The target was an SCP2 domain-containing protein from Aeribacillus, or possibly one domain of it: MFDFLLEKANDHHFLKPLFPARPMFIAFEFGQSIYCYQLDLEGLRRVDGNIESIDVKIIGNEEQMEELITGQLKLQQLMKLKAVKVEGRFRDILRLESVLSLLA

The starting binder was an antibody Fv: VH: EVQLVQSGAEVKKPGSSVKVSCKASGGSFSGRSISWVRQAPGQGLEWMGVIFPRYDFTNYAQKFQGRVTITADESTSTAYMELSSLRSEDTAVYYCARKPPLRRGFDLGYWGQGTLVTVSS VL: NFMLTQPHSVSESPGKTVTISCTRSSGSISSNYYQWYQQRPGSAPTTVIYENKKRPSGVPDRFSGSIDSSSNSASLTISGLKTEDEADYYCQSGDGSINIVVFGGGTKLTVL

This is the structural model for those sequences.
């Protein structure tokens, strides 16, 4: 599912300067599963294990994650529709929305 | 296999309304958007609007705003498009189309067979 | 909103190569993904290209898609033209920020 984000973030080198200089840790949670990623100037990569420093967590179901990562609905739209729950500082959520708009 | 089966051809008088159905089978109904697209004789494809059935969220092309209503019934896996105040220029084939899973953008990968609506004077 | 402009018609001989253009009126071609549909008379459209350049299963590799930032356009290229390729071709995109779908005006391909 999330391979689309990895593909665009890592294959399109001109996008990387637009990524956050300080690493951003992102979690996607659906069902019993949680998927964690690190985003920085070197790209996007999946990270294992320790999630103690998650900056933004998006909680929903598999179909809602698909809608987000394929660009069908923006993060803000999904939040307005109450389709996903988003945890994190407001500034980090806004930054993630901007990045997802470039990657989706 | 995903299939979209539409209701049969209709002949309508100017000023009336038409409601076209689109029954989906195969795959999840509620988790994917459905668009309605029409094509007048000899003309191109014209997008009318979209529904996201899970949210009952719709968006319509400006040209059809106020005349088109798109709805969905999750229990029957059926979408509907109703066009009101029909005119002769509304004579067209009306298609429903669905986005395939896991494709970026707004790909309309699955199409119904089309429904001819004729508005006769 | 943006518009997608296609030539009204193109023609080429069997075995040759044709390219159908799709020019975006405003904003960058790179902001969205582009699809191409083939439509024969009396039939619903079928996808031949999605996500700019990907082919659905069953579409031959002589169909290819591309985008070009300098001309702000998407293109469908069909090599080794066959008489069965004679059809109407539509480019299509969308804008997720306002949840719209945009079609080009369509191109009639004639294979002489």
């Amino acid at each position: 599912m999330f391979d689309f984000l990895l593909e665009k973030a890592n294959d399109h080198h001109f996008l990387k300067p637009l990524f956050p200089a300080r690493p951003m840790f992102i979690a996607f949670e659906f069902g019993q599963s949680i998927y964690c990623y690190q985003l920085d100037l070197e790209g996007l990569r999946r990270v294992d294990g320790n999630i103690e420093s998650i900056d933004v967590k998006i909680i929903g179901n598999e179909e809602q994650m698909e809608e987000l990562i394929t660009g069908q609905l923006k993060l803000q739209q999904l939040m307005k529709l109450k389709a996903v729950k988003v945890e994190g500082r407001f500034r980090d959520i806004l930054r993630l929305e901007s990045v997802l708009s470039l990657l989706a | 296999e995903v299939q979209l089966v539409q209701s049969g051809a209709e002949v309508k008088k100017p000023g009336s309304s038409v409601k076209v159905s689109c029954k989906a089978s195969g795959g999840s109904f509620s988790g994917r958007s459905i668009s309605w697209v029409r094509q007048a004789p000899g003309q191109g494809l014209e997008w009318m609007g979209v529904i996201f059935p899970r949210y009952d969220f719709t968006n319509y092309a400006q040209k059809f705003q106020g005349r088109v209503t798109i709805t969905a019934d999750e229990s029957t896996s059926t979408a509907y498009m109703e066009l009101s105040s029909l005119r002769s220029e509304d004579t067209a084939v009306y298609y429903c189309a669905r986005k395939p899973p896991l494709r970026r953008g707004f790909d309309l990968g699955y199409w119904g067979q089309g429904t001819l609506v004729t508005v006769s004077s | 909103n943006f518009m997608l402009t296609q030539p009204h018609s193109v023609s080429e001989s069997p075995g040759k190569t044709v390219t159908i253009s799709c020019t975006r009126s405003s904003g960058s071609i790179s902001s969205n993904y582009y699809q191409w549909y083939q439509q024969r008379p009396g039939s619903a459209p079928t996808t031949v290209i999605y996500e700019n350049k990907k082919r659905p299963s069953g579409v031959p590799d002589r169909f290819s898609g591309s985008i070009d930032s300098s001309s702000n356009s998407a293109s469908l290229t069909i090599s080794g033209l066959k008489t069965e390729d004679e059809a109407d071709y539509y480019c299509q995109s969308g804008d997720g920020s306002i949840n719209i779908v945009v079609f080009g005006g369509g191109t009639k391909l004639t294979v002489l």

Binder residues carry HC or LC for the heavy or light chain and are numbered sequentially along each, while residues without a chain label belong to the target. All structures and outcomes here came from a structure prediction model, so real binding may differ.

The site centred on a target helix bearing E63, E66, E67 and T70, and on the following loop with Q72 and L73. HC F52, HC Y55 and HC F57, all in CDR-H2, gathered around L73. CDR-H3 lay across E66, T70 and Q72 and reached F4 and E7 on the N-terminal helix, while the light chain made hydrogen bonds to K8, Q77 and the backbone of Q72.

The first candidate was LC Y33L, which replaced a CDR-L1 tyrosine that hydrogen-bonded to K8. It was predicted to bind far more weakly than the starting design, and the model could not place it reliably on the target. Leucine has neither the hydroxyl nor the reach of tyrosine, so it probably left the lysine without its partner.

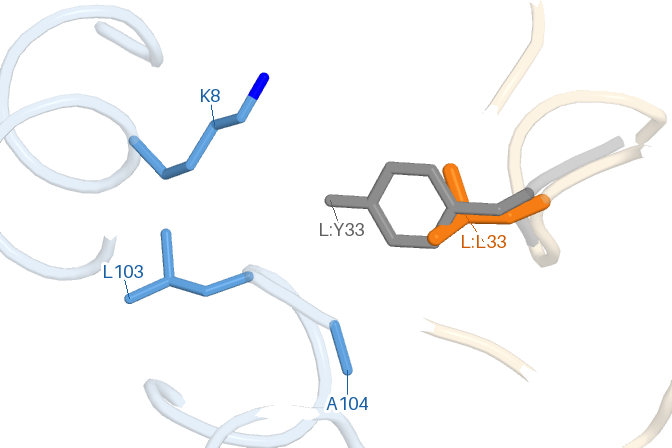
LC Y33L is shown near target K8, L103 and A104, with the old side chain gray, the new one orange and the target residues blue. The close-ups each come from a single predicted structure, whose polar contacts are dashed; some don't hold up in repeat predictions, and the text doesn't count them.

LC Y33R exchanged the same tyrosine, with its bond to K8, for a long, positively charged side chain. Predicted binding was reduced, though less severely than with leucine. Again there was no trustworthy pose to inspect. Arginine keeps length and polarity, which may have softened the loss, but it cannot accept a hydrogen bond from lysine and would tend to repel it.

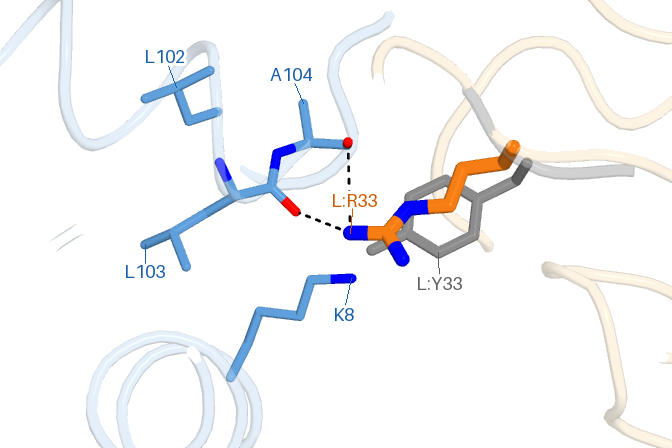
LC Y33R is shown with target K8, L102, L103 and A104.

In CDR-H2, HC R54S shortened an arginine that formed a salt bridge with E63. This candidate was predicted to bind more tightly and became the incumbent. The serine held E63 through a hydrogen bond, although HC S28 lost its own bond to that glutamate. Farther away, HC R104 gained hydrogen bonds to the backbones of F4 and L103 and settled against A104. An exposed salt bridge is often worth little, and the smaller residue may have let the whole Fv seat better.

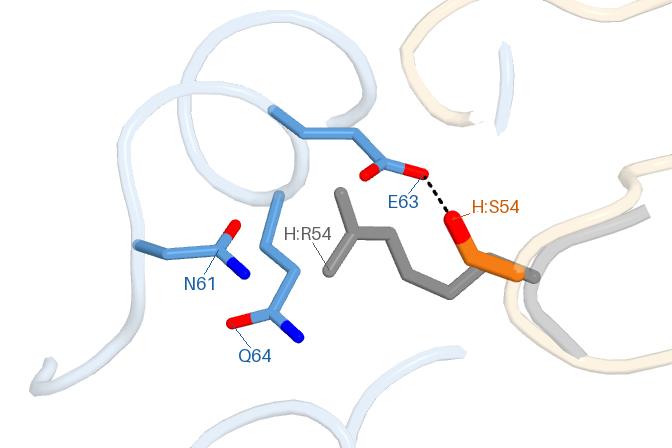
HC R54S is shown beside target N61, E63 and Q64.

On that background, HC R104W put tryptophan in place of the CDR-H3 arginine that lay against F4 and A104 and bonded to the F4 and L103 backbones. The swap was predicted to weaken binding greatly, and no dependable pose emerged. A rigid indole probably could not fit where the flexible arginine had, or reproduce its hydrogen bonds.

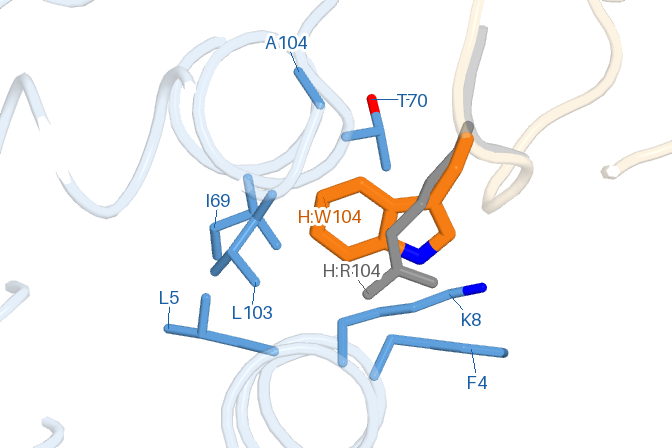
HC R104W is shown among target F4, K8, T70, L103 and A104.

LC S97F enlarged a CDR-L3 serine that only grazed K74 and Q77. Predicted binding was reduced. The phenylalanine did rest against K74, and HC L102 picked up contact with F4, but HC R104 lost its hold on the L103 backbone and on A104. The added bulk seems to have shifted the binder, buying local packing at a greater cost elsewhere.

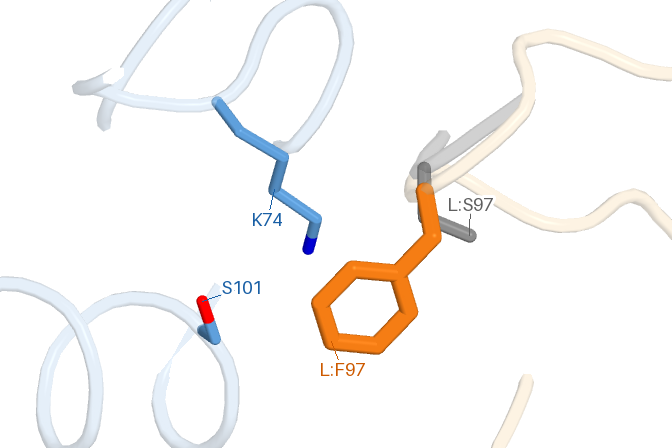
LC S97F is shown with target K74 and S101.

Next came HC Y55H, at a CDR-H2 tyrosine that hydrogen-bonded to E67 and packed against E67, L73, L81 and A83. Predicted binding was essentially unchanged, and the incumbent stayed. Histidine kept the bond and the packing with E67 and L81 but no longer reached L73 or A83. In this background, what it preserved was apparently enough.

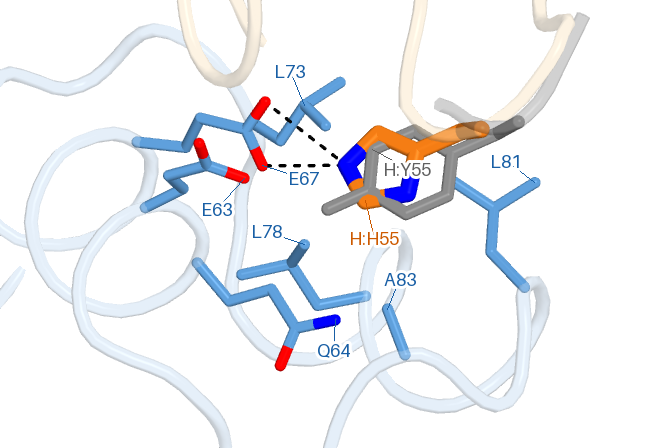
HC Y55H is shown with target E67, L73, L81 and A83.

LC S97A removed the hydroxyl from the serine at the fringe of K74 and Q77. This candidate was predicted to bind about as tightly as the incumbent and was not kept. Alanine brushed the same residues just as lightly, suggesting that the hydroxyl contributed little and that small size mattered more.

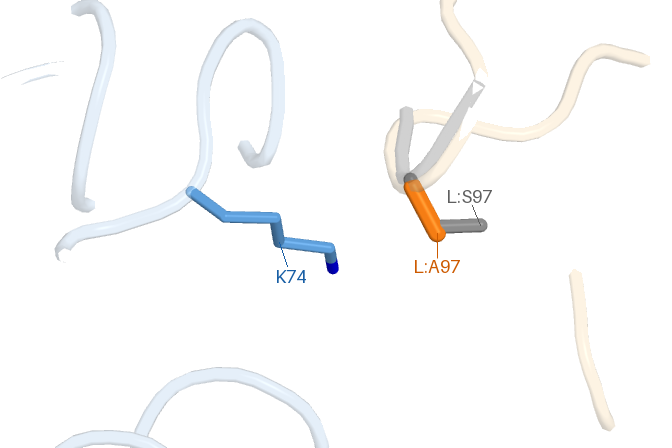
LC S97A is shown next to target K74.

In CDR-H1, HC G31L added a side chain to a glycine that had only marginal contact with E63 and E67. Predicted binding was improved, and the swap joined HC R54S in the incumbent. The leucine itself made no consistent contact with the target. Instead, its neighbour HC R32 came to rest on E63 and HC L102 on F4, while HC F52 moved off Q72. Direct contacts at this position did not explain the gain, but replacing a flexible glycine may have reshaped or steadied the loop.

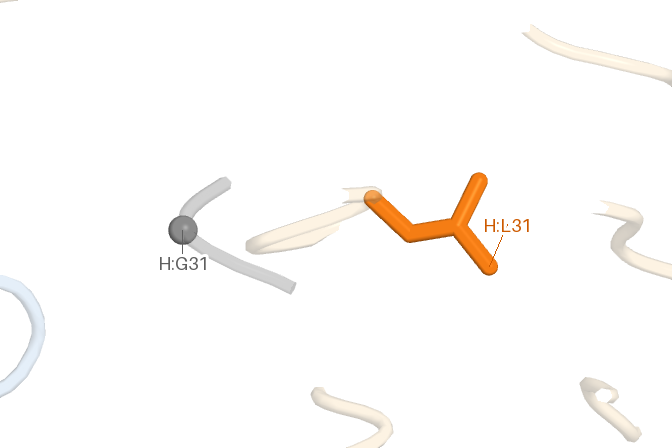
HC G31L is shown with the old binder laid onto the new pose and no target residue near enough to draw.

HC Y55H was then tried in the new incumbent, where the tyrosine touched Q64 as well as E67, L73, L81 and A83 and still bonded to E67. This time the candidate was predicted to bind more weakly. Histidine again gave up L73 and A83 while keeping the rest. Because the same contacts were lost both times, they do not account for the difference. Perhaps the fit adopted with HC L31 relied more on the larger ring.

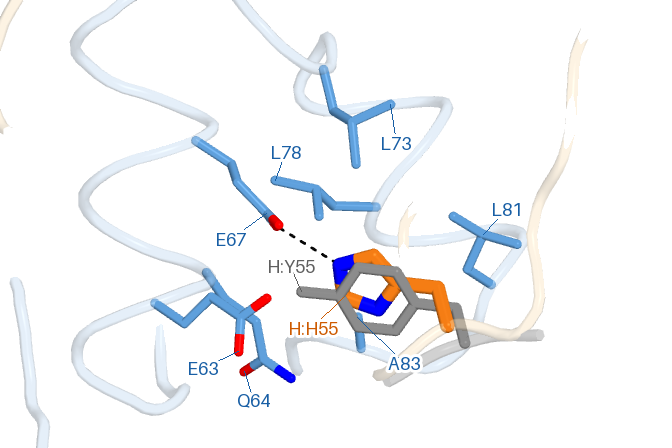
HC Y55H is shown with target Q64, E67, L73, L81 and A83.

HC L102G stripped the side chain from a CDR-H3 leucine that packed against F4 and E66 and made a backbone hydrogen bond to E66. Predicted binding fell sharply, and the model found no convincing arrangement of the complex. Glycine could in principle keep the backbone bond, so lost nonpolar packing and a floppier loop are the likelier causes.

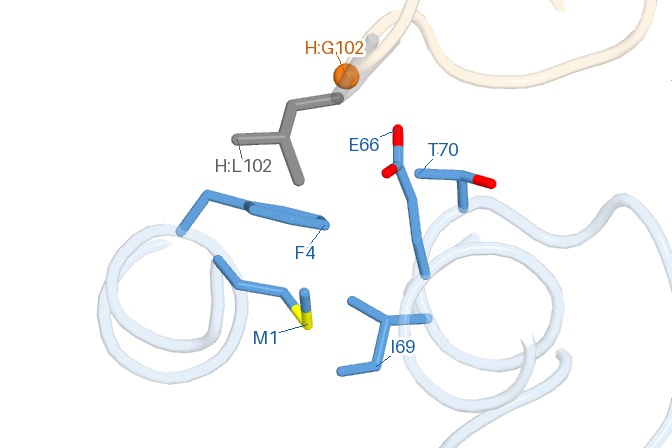
HC L102G is shown with target M1, F4, E66, I69 and T70.

Further along CDR-H3, HC F106Q replaced a phenylalanine that leaned on Q72. The swap left predicted binding about where it was and was not carried forward. The glutamine hydrogen-bonded to the backbones of G71 and Q72, HC S33 and HC F52 gained contact with Q72, and LC G96 paired its backbone with that of K74. LC N99, however, lost its bond to the Q72 backbone. The new polar contacts may have just repaid the loss of that bond and of the ring.

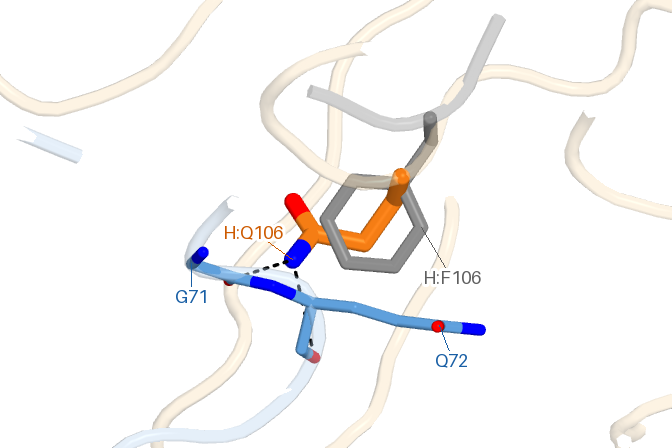
HC F106Q is shown against target G71 and Q72.

HC R104L put a branched hydrophobic residue in place of the arginine, which at this stage bonded to the F4 and L103 backbones and touched F4, A104 and the like-charged K8. The candidate was predicted to bind much more weakly, and its pose was too uncertain to read. Any relief of repulsion from K8 was presumably outweighed by losing the arginine's reach and hydrogen-bond donors.

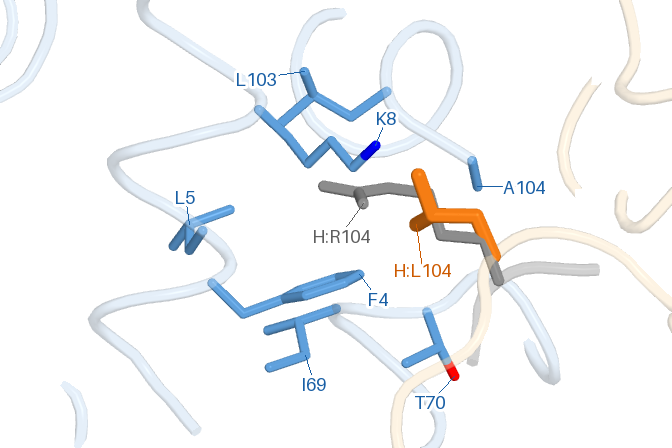
HC R104L is shown among target F4, K8, T70, L103 and A104.

LC Y33V shortened the CDR-L1 tyrosine, which by now lay against A104 and bonded to its backbone as well as to K8. Predicted binding was greatly reduced. Valine scarcely reached A104, and K8 paired with LC E51 instead, close to the positive LC K54. Across the interface, HC L102 traded F4 for M1, HC R104 lost its bond to the F4 backbone, and HC F57 left L81. Taken with the leucine and arginine results, this suggested that the tyrosine's ring and hydroxyl helped set the orientation of the whole Fv.

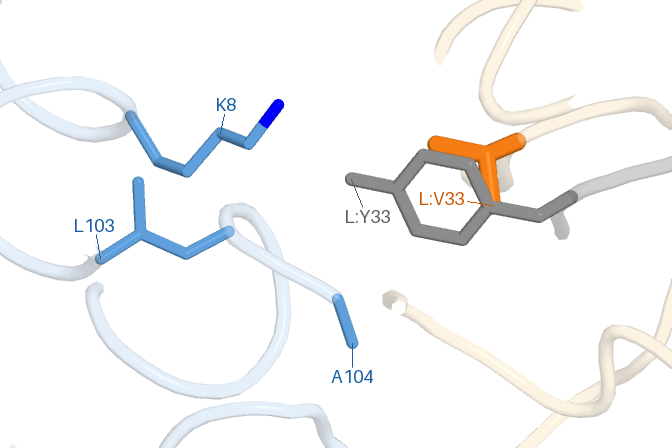
LC Y33V is shown with target K8, L103 and A104.

HC F106Y added a hydroxyl to the phenylalanine resting on Q72. It was predicted to strengthen binding and entered the incumbent alongside HC R54S and HC G31L. The tyrosine kept the packing against Q72 and also hydrogen-bonded to its backbone. HC S33 gained a bond to Q72 and HC F52 closed against it, while HC L102 slipped off F4 and HC R104 off K8. Phenylalanine had offered packing and glutamine hydrogen bonding, and tyrosine probably did better by supplying both.

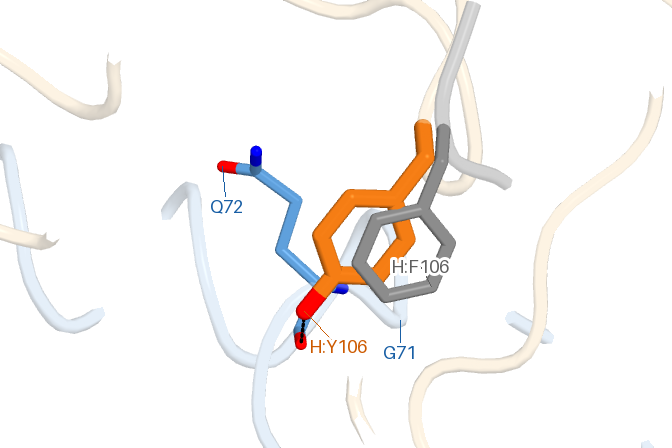
HC F106Y is shown against target G71 and Q72.

Back in CDR-H2, HC F57L exchanged a ring that covered L73 and L81 for a smaller aliphatic group. The candidate was predicted to bind more weakly. Leucine hardly met either residue, and HC F52 lost contact with E67, although HC L102 regained F4. Hydrophobic character alone appeared insufficient without the size to span this patch.

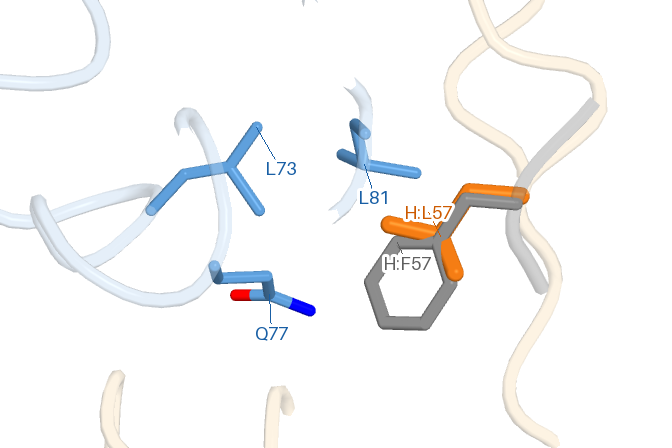
HC F57L is shown with target L73, Q77 and L81.

HC F52G removed the nearby phenylalanine that sat against E67, Q72 and L73. A large drop in predicted binding followed, and the model could not settle on a pose. Deleting the ring probably left a cavity in the middle of the interface, and glycine may also have loosened CDR-H2.

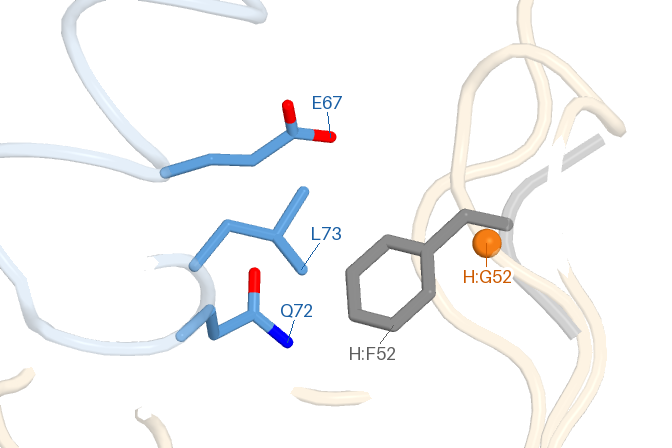
HC F52G is shown laid onto the earlier design's pose, with target E67, Q72 and L73.

HC R104P introduced proline where the arginine now packed against F4 and A104. Predicted binding was reduced, and the incumbent stood. Proline made only glancing contact with T70. LC Y33 switched its hydrogen bond from K8 to H12, LC E51 paired with K8, HC L102 reached M1, and HC F52 lost E67. Like tryptophan and leucine, proline presumably could not mimic a long, flexible side chain. Its penalty was milder, possibly because the arginine was no longer making its backbone hydrogen bonds in this incumbent.

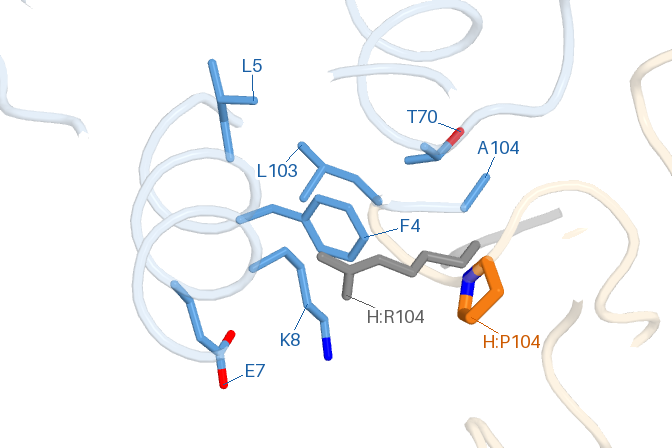
HC R104P is shown among target F4, E7, K8, T70 and A104.

The best design overall carried HC G31L, HC R54S and HC F106Y, and was predicted to bind far more tightly than the start, through a confidently modelled interface: VH: EVQLVQSGAEVKKPGSSVKVSCKASGGSFSLRSISWVRQAPGQGLEWMGVIFPSYDFTNYAQKFQGRVTITADESTSTAYMELSSLRSEDTAVYYCARKPPLRRGYDLGYWGQGTLVTVSS VL: NFMLTQPHSVSESPGKTVTISCTRSSGSISSNYYQWYQQRPGSAPTTVIYENKKRPSGVPDRFSGSIDSSSNSASLTISGLKTEDEADYYCQSGDGSINIVVFGGGTKLTVL

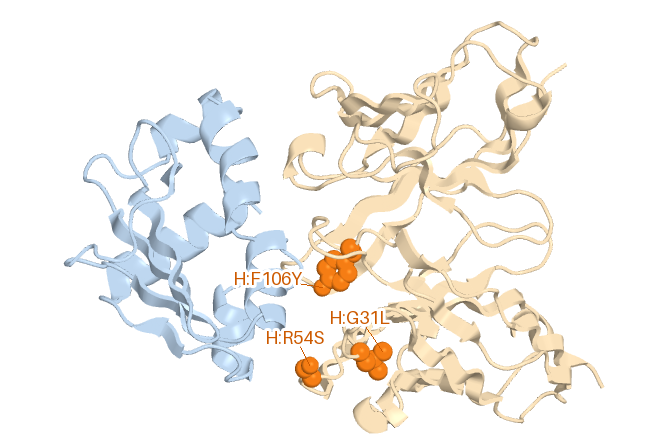
The whole final complex is shown with the target pale blue, the binder pale orange and the side chains that differ from the start as orange spheres.

The predictions favored a binder that surrounded the target's Q72 and L73 loop with aromatic rings. HC F52 covered E67, Q72 and L73, HC Y55 and HC F57 extended the packing to L81, and HC Y106 both lay on Q72 and bonded to its backbone. Along the acidic helix, E63 was better met by a small polar residue at HC 54 than by arginine. In the final model E66 formed salt bridges with HC R32 and HC K99, and the HC G105 backbone bonded to that of T70, though none of those positions was varied.

Toward the target's termini, the predictions favored leucine at HC 102, a long, flexible arginine at HC 104 against F4 and A104, and tyrosine at LC 33 to reach K8. At the margins, they preferred a small residue at LC 97 and leucine over glycine at HC 31, even without a steady contact there. The swaps to avoid were those that cut packing residues down to glycine, turned interface rings into aliphatic side chains, replaced HC R104 or LC Y33, or added bulk beside K74.